Nanobody substitutions at the active site of a Mycoplasmatota thioredoxin

A tryptophan stands immediately before the redox-active cysteine pair of thioredoxin, presenting a broad aromatic surface to a binder. The target here was a thioredoxin from Mycoplasmatota, and the binder was a nanobody (VHH). All structures and outcomes were computed, so statements about binding are predictions with no affinity measurements behind them.

Target sequence: MTVINSSQEFKKTLEENERVLVDFYADWCGPCKMMAPLFEQASKEVTGVTFAKLNVDVVAEVAQEFQIFSIPTTIAFLKGKMVGQPTPGFMPKEQIIKLANTLKSE

Starting nanobody: EVQLVESGGGLVQPGGSLRLSCAASGRTDSVVIMGWYRQAPGKGRELVAGILVKSGVTGYADSVKGRFTISRDNAKNTLYLQMNSLRPEDTAVYYCAFKTPDEGTEAGEFEVYWGQGTLVTVSS

Structure prediction before any mutation:
């Protein structure tokens, strides 16, 4: 699990990893707290995808770039580029795994 | 514990502008998310614009980007929606909503407070 603490770390994470799944969260967000262990579990079950967390209160510049005004929100990146649309809301582990696996196919 | 009152709706011609206000009272110090929603006749309520209070991050529905601006006045405890270049499809009842962390019996959910709504009609 990668923790992104700055805009520079965000860019570096996308540059160094082909497939990245980012969980945008905040410490005051109850649904985020419920999803966090499931996101961690998914990161251990899916290989070839970098799982990262970004606290919107710490890295507000990146959260604003992607207009993260609903949390949790999960964004998938392939070769530094967002794939599909941001996924707002709580996801059970199986849906997190499914989203991560979409980055591994074709 | 949070009371919200919207105002500023009305009848306006296409291309016109309106500014909606949402005056908040009660215990607002724990509010973490503020937003404007709208509901057209026969449709569900949809999120139009929002602010994450602590970070200041704002966002908009694609249908209103570039035309609507959300803002707030912390001193007056008021949320605003400036609506420009209005179109007939913007016709709806507009609601403000304030969310607080649920510290009570329901873990993992926000407590949501709604206003009564203000009608915006865009018609020639």
């Amino acid at each position: 699990m990668t923790v992104i603490n700055s805009s520079q770390e965000f860019k570096k994470t996308l540059e160094e990893n082909e497939r990245v799944l980012v969980d945008f969260y905040a410490d005051w967000c109850g649904p985020c707290k419920m999803m966090a262990p499931l996101f961690e579990q998914a990161s251990k079950e899916v290989t070839g995808v970098t799982f990262a967390k970004l606290n919107v209160d710490v890295v507000a510049e990146v959260a604003q770039e992607f207009q993260i005004f609903s949390i949790p929100t999960t964004i998938a990146f392939l070769k530094g580029k967002m794939v599909g649309q941001p996924t707002p809301g709580f996801m059970p582990k199986e849906q997190i795994i499914k989203l991560a696996n979409t980055l591994k196919s074709e | 514990e949070v009371q919200l009152v919207e105002s500023g709706g009305g009848l306006v011609q296409p291309g016109g502008s309106l500014r909606l206000s949402c005056a908040a009272s009660g215990r607002t110090d724990s509010v973490v998310i503020m937003g404007w929603y709208r509901q057209a006749p026969g449709k569900g309520r949809e999120l139009v614009a929002g602010i994450l209070v602590k970070s200041g991050v704002t966002g908009y529905a694609d249908s209103v980007k570039g035309r609507f601006t959300i803002s707030r006045d912390n001193a007056k405890n008021t949320l605003y929606l400036q609506m420009n270049s209005l179109r007939p499809e913007d016709t709806a009842v507009y609601y403000c909503a304030f969310k607080t962390p649920d510290e009570g019996t329901e873990a993992g959910e926000f407590e949501v407070y709604w206003g009564q709504g203000t009608l915006v009609t865009v018609s020639s």

Numbering runs sequentially along each chain, without an antibody numbering scheme. The starting nanobody met the target's tryptophan, W28, with CDR1 and CDR3, while CDR2 and the framework lay against target residues from D57 to F69. Each design was made from, and compared with, the best one so far, called the template. All substitutions were in the nanobody.

The first design carried K54→N in CDR2, where the lysine rested against target D57. Predicted binding was weaker. The asparagine hydrogen-bonded to D57, and nanobody L52 gained contact with target V56, but these apparently did not make up for losing a positive charge beside the aspartate.

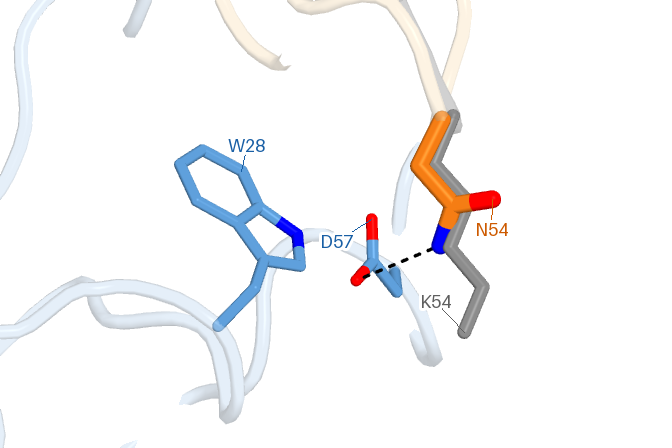
K54→N near target W28 and D57, with the old side chain in gray, the new one in orange and target residues in blue. Dashes in these pictures mark polar contacts in a single prediction; some don't hold up in repeat predictions, and the text doesn't count them.

G104→Y and A107→L were made together in CDR3. The glycine had no steady target contact, and the alanine grazed target M34. Predicted binding improved, and this design became the template. The leucine brushed target G30, P31, M34 and F90, while the tyrosine found no lasting partner. Extra coverage of this nonpolar patch may have helped, though neither substitution was tested alone.

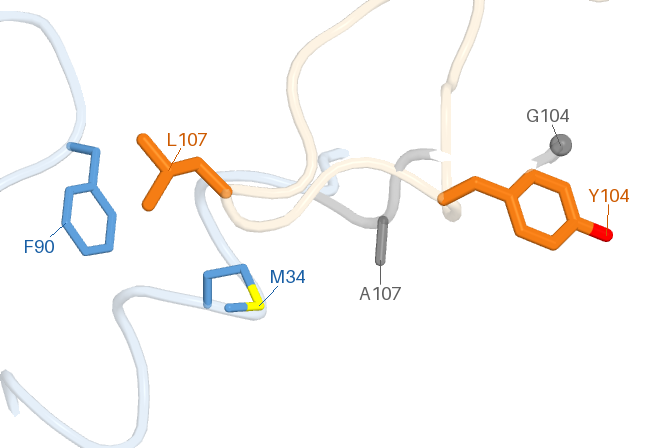
G104→Y and A107→L with target M34 and F90, the old binder laid onto the new pose.

I33→F altered a CDR1 residue that packed against target W28, and G108→S a CDR3 residue lightly touching target G30 and P31. The pair was predicted to impair binding. The serine kept those light contacts, but the phenylalanine left W28 and only skimmed target F69. Lost tryptophan packing was a plausible cause.

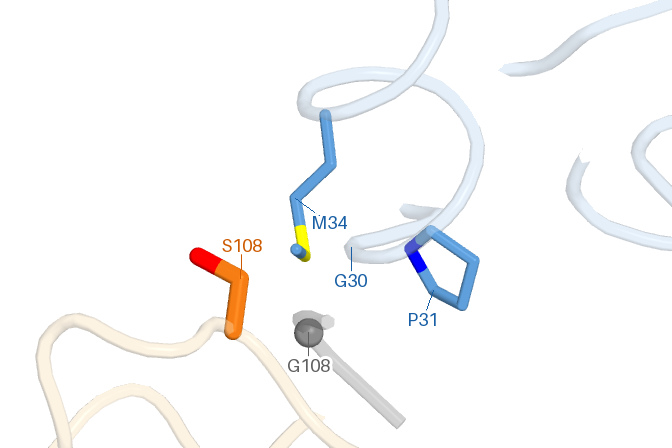
G108→S beside target G30, P31 and M34.

Next came V32→W, at another CDR1 contact with target W28, and G108→N, replacing the same glycine near target G30 and P31. This design was expected to be a much weaker binder. The new tryptophan still met W28, and the asparagine lay against target F90. Either larger side chain could have strained its loop.

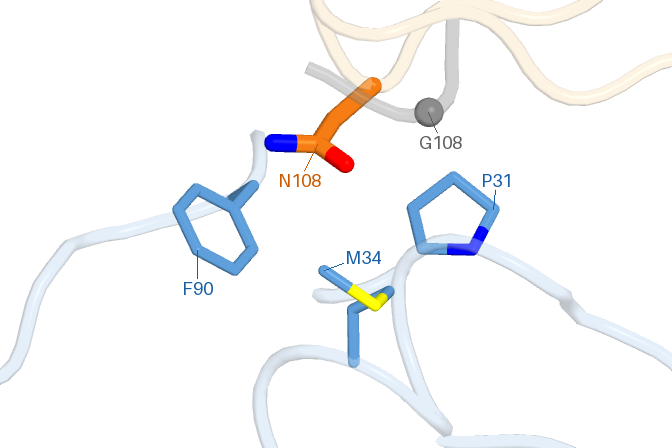
G108→N with target P31, M34 and F90, the old binder laid onto the new pose.

V57→I enlarged a CDR2 valine seated against target A63, Q64 and I68. Predicted binding was reduced. The isoleucine retained A63 and Q64 but lost I68, suggesting that this spot at the end of a target helix had little room for an extra carbon.

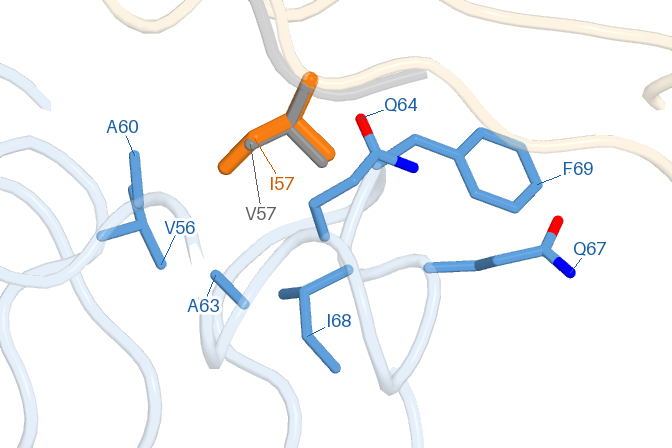
V57→I among target residues including A63, Q64 and I68.

K54→Y returned to the lysine against target D57, alongside E109→M at a CDR3 glutamate on the fringe of target P31. The combination was predicted to be damaging. Both new residues kept their predecessors' contacts. As with asparagine, the missing charge at position 54 could explain the decline, although the methionine might have contributed.

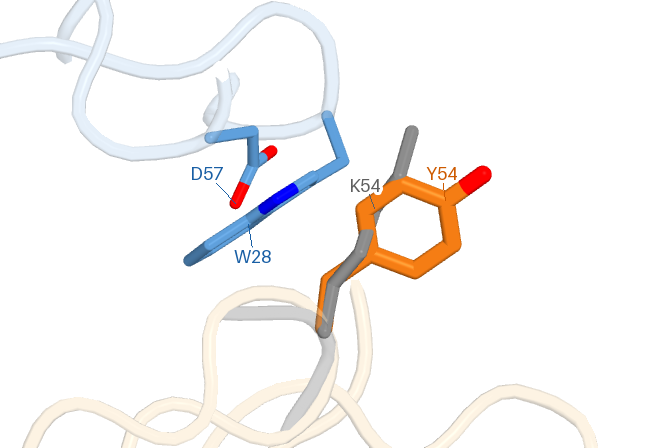
K54→Y near target W28 and D57.

F110→N replaced the CDR3 phenylalanine that packed against target W28 and C29. Predicted binding was far weaker. The asparagine held no steady contact, and nanobody V57 lost target I68. A new hydrogen bond from nanobody D102 to the backbone of target G30, and packing of nanobody Y104 on target M34, did not compensate. A small polar group was probably a poor cover for this hydrophobic surface.

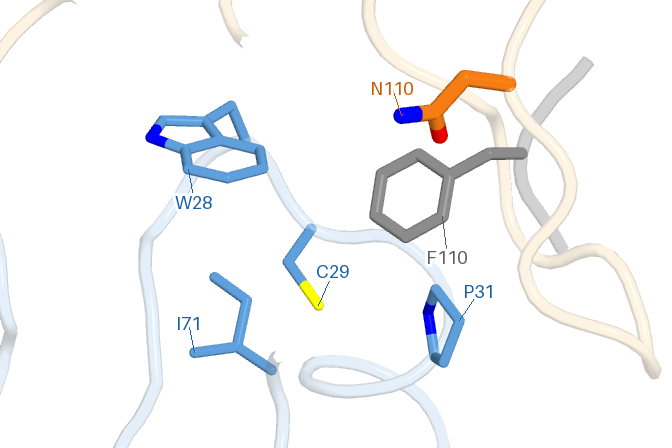
F110→N with target W28, C29, P31 and I71.

S55→Y and T58→Y changed CDR2 residues that made backbone hydrogen bonds with target D57 and Q64, respectively. Together they were predicted to impair binding severely. The complex could no longer be modelled with confidence, so new contacts could not be assigned. Bulky rings may have prevented the close approach those bonds required.

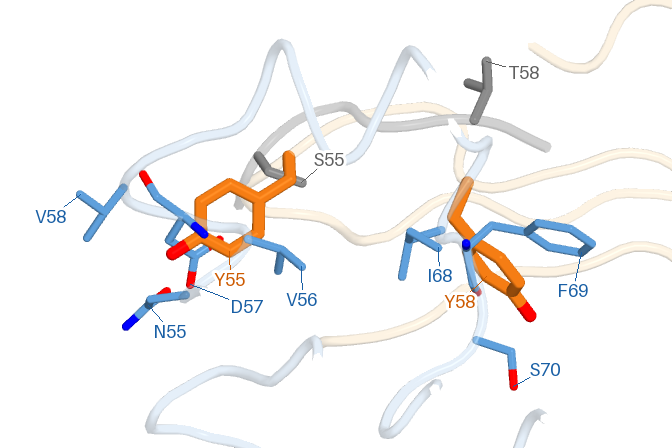
S55→Y and T58→Y laid onto the earlier design's pose, near target residues including D57, I68 and F69.

In CDR3, E106→D shortened a glutamate that grazed target M34, and L107→A removed the leucine brushing target G30, P31, M34 and F90. Predicted binding was essentially unchanged, and the template was kept. The aspartate had no steady contact, and the alanine only skimmed M34. The leucine thus seemed dispensable, hinting that G104→Y mattered more in the earlier gain, though E106→D clouded the comparison.

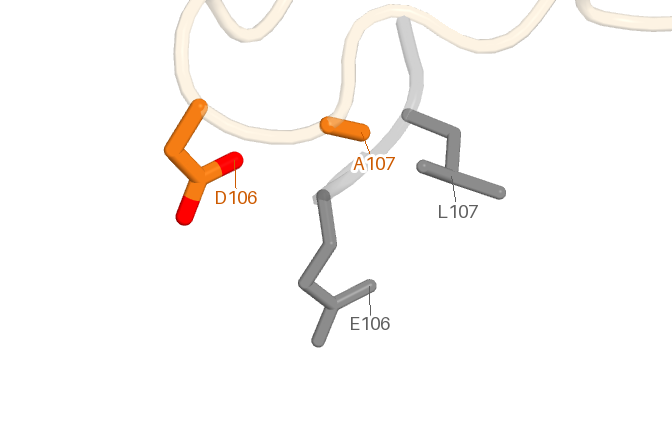
E106→D and L107→A, the old binder laid onto the new pose, with no target residue close enough to draw.

I33→Y, at the isoleucine against target W28, was paired with L52→N, at the CDR2 leucine against target V56 and F69. A much weaker binder was expected from this design. The nanobody took a different pose, with the tyrosine on target W28 and D57 and the asparagine just reaching target D27 and W28. Losing a hydrophobic anchor at position 52 may have allowed the shift, but the tyrosine could also have driven it.

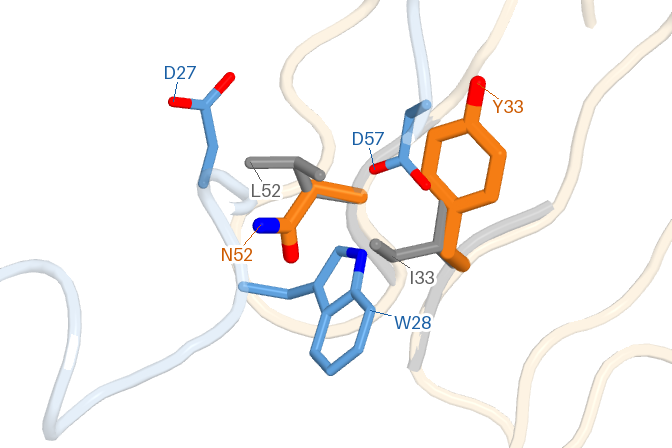
I33→Y and L52→N with target D27, W28 and D57, the old binder laid onto the new pose.

L52→F alone put an aromatic ring in place of that leucine on target V56 and F69. It was predicted to be damaging. The ring kept both contacts and added target W28 and I71, yet nanobody V57 lost target I68. The larger side chain may have disturbed the fit of the rest of CDR2.

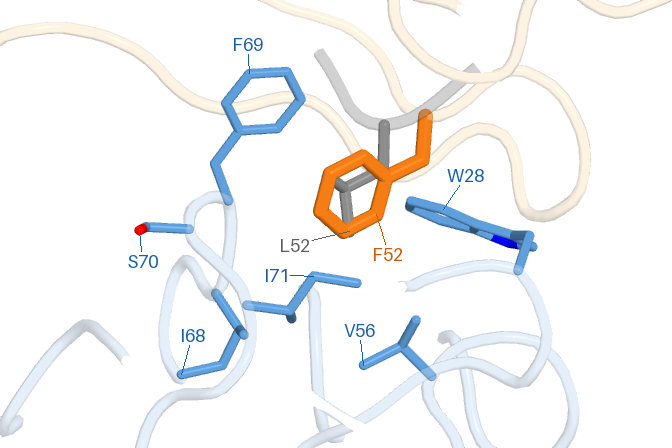
L52→F among target residues including W28, V56, F69 and I71.

V32→G removed a side chain that rested on target W28, while T105→S trimmed a CDR3 residue with no steady contact. Predicted binding was stronger, and both were carried forward. The serine stayed clear of the target and the glycine only grazed W28, but nanobody V31 now packed against it. Glycine may have let CDR1 settle differently around the tryptophan, although its effect was not isolated.

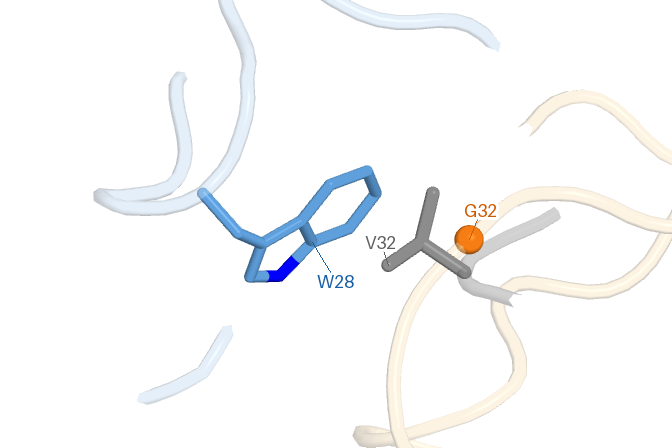
V32→G beside target W28.

T100→D changed a CDR3 threonine that made no lasting contact with the target. It was predicted to be advantageous and entered the template. The aspartate had no steady partner either, but nanobody P101 formed a backbone-to-backbone hydrogen bond with target G30, and nanobody Y104 packed against target G30 and P31. Meanwhile nanobody F110 lost target W28 and C29. The benefit was probably indirect, through a reshaped CDR3.

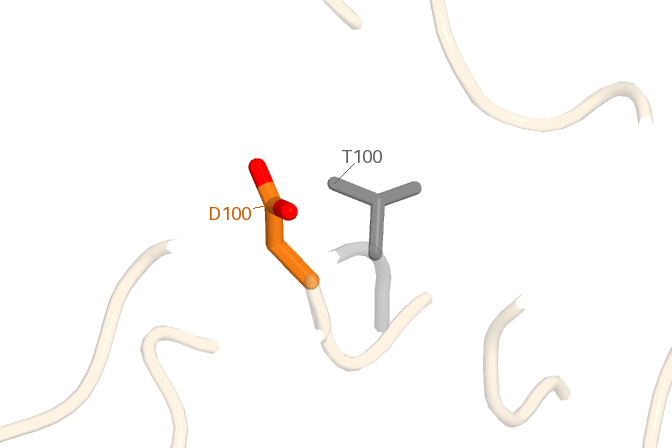
T100→D, with no target residue close enough to draw.

S105→N replaced the serine, which by then lightly touched target M34. The substitution was predicted to be tolerated, with no clear gain, and was not kept. The asparagine made the same faint contact, consistent with a peripheral position.

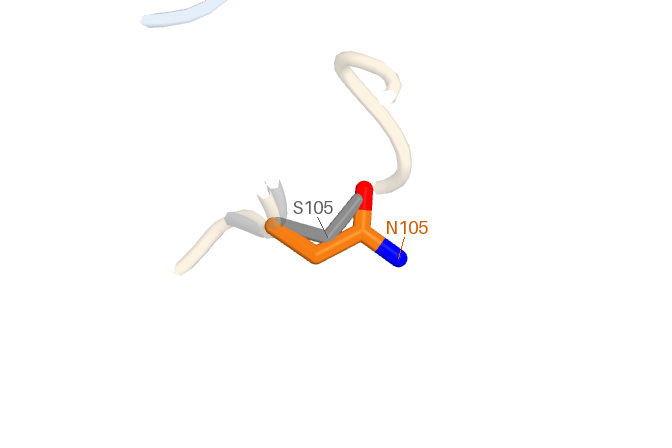
S105→N, with no target residue near enough to be shown.

L52→F, again at the leucine on target V56 and F69, was combined with G108→E, at the glycine then skimming target P31, M34 and F90. Predicted binding was sharply reduced. The ring spread onto target W28, I68 and I71, the glutamate pressed against M34 and F90, and nanobody F110 regained target W28 and C29. However, nanobody V57 lost target I68, and nanobody P101 lost its bond to target G30. A charge against nonpolar residues may have compounded the phenylalanine's cost.

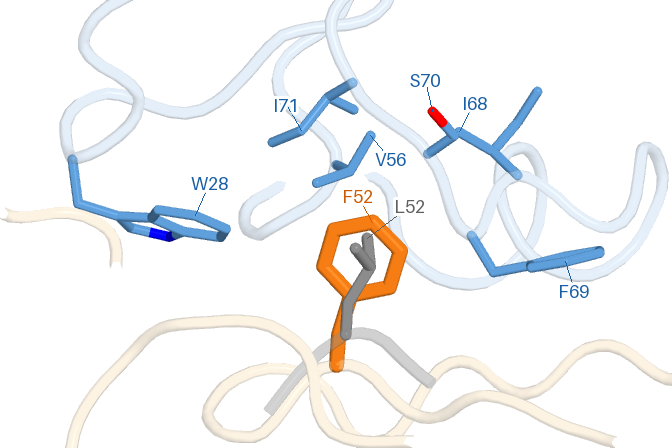
L52→F with target residues including W28, V56, I68 and F69.

V31→A shortened the CDR1 valine on target W28, and L107→M replaced a leucine that by then only brushed target F90. Predicted binding stayed about the same, so the template stood. Both contacts survived, and nanobody S55 gained packing on target D57. These positions appeared to accept more than one nonpolar side chain.

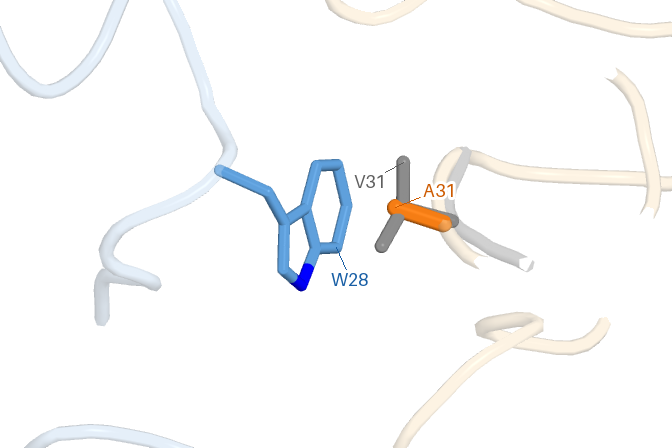
V31→A beside target W28.

The best design overall was the template reached with T100→D, which also carried V32→G, G104→Y, T105→S and A107→L. It was expected to be a far stronger binder than the starting nanobody, and its interface was modelled with confidence.

Final nanobody: EVQLVESGGGLVQPGGSLRLSCAASGRTDSVGIMGWYRQAPGKGRELVAGILVKSGVTGYADSVKGRFTISRDNAKNTLYLQMNSLRPEDTAVYYCAFKDPDEYSELGEFEVYWGQGTLVTVSS

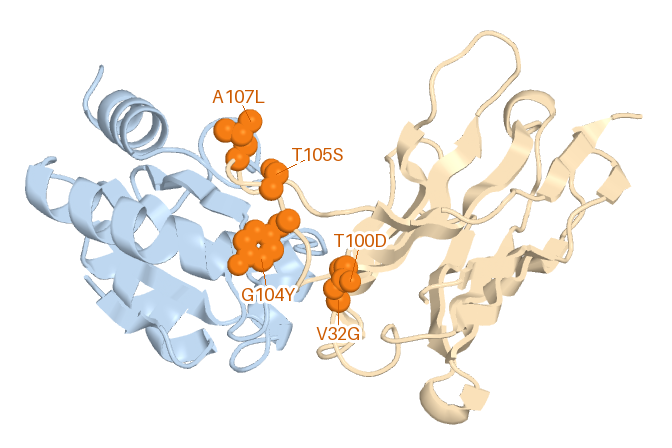
The whole final complex, with the target in pale blue, the binder in pale orange and side chains that differ from the start as orange spheres.

The predictions favored nonpolar cover for target W28, supplied by nanobody V31, I33 and P101, with glycine at position 32. Along target G30, P31 and M34, they favored a CDR3 with D100 apparently shaping the loop, P101 bonding to the G30 backbone, and aromatic packing from Y104 and F110, the latter ending up on P31. Nanobody positions 105 to 107 tolerated modest changes.

Across the rest of the site, the predictions favored closely fitting aliphatic residues: nanobody L52 on target V56 and F69, supported by L47 on F69, and nanobody V57 on target A60, A63, Q64 and I68. They also favored lysine at nanobody position 54 beside target D57, and the best design retained backbone hydrogen bonds from nanobody T58 and Y60 to target Q64 and Q67. The clearest things to avoid were extra bulk at nanobody positions 52 and 57 and asparagine at 54 or 110. Aromatics at 32, 33, 55 or 58 and replacements of G108 were also disfavored, though only ever as parts of paired substitutions.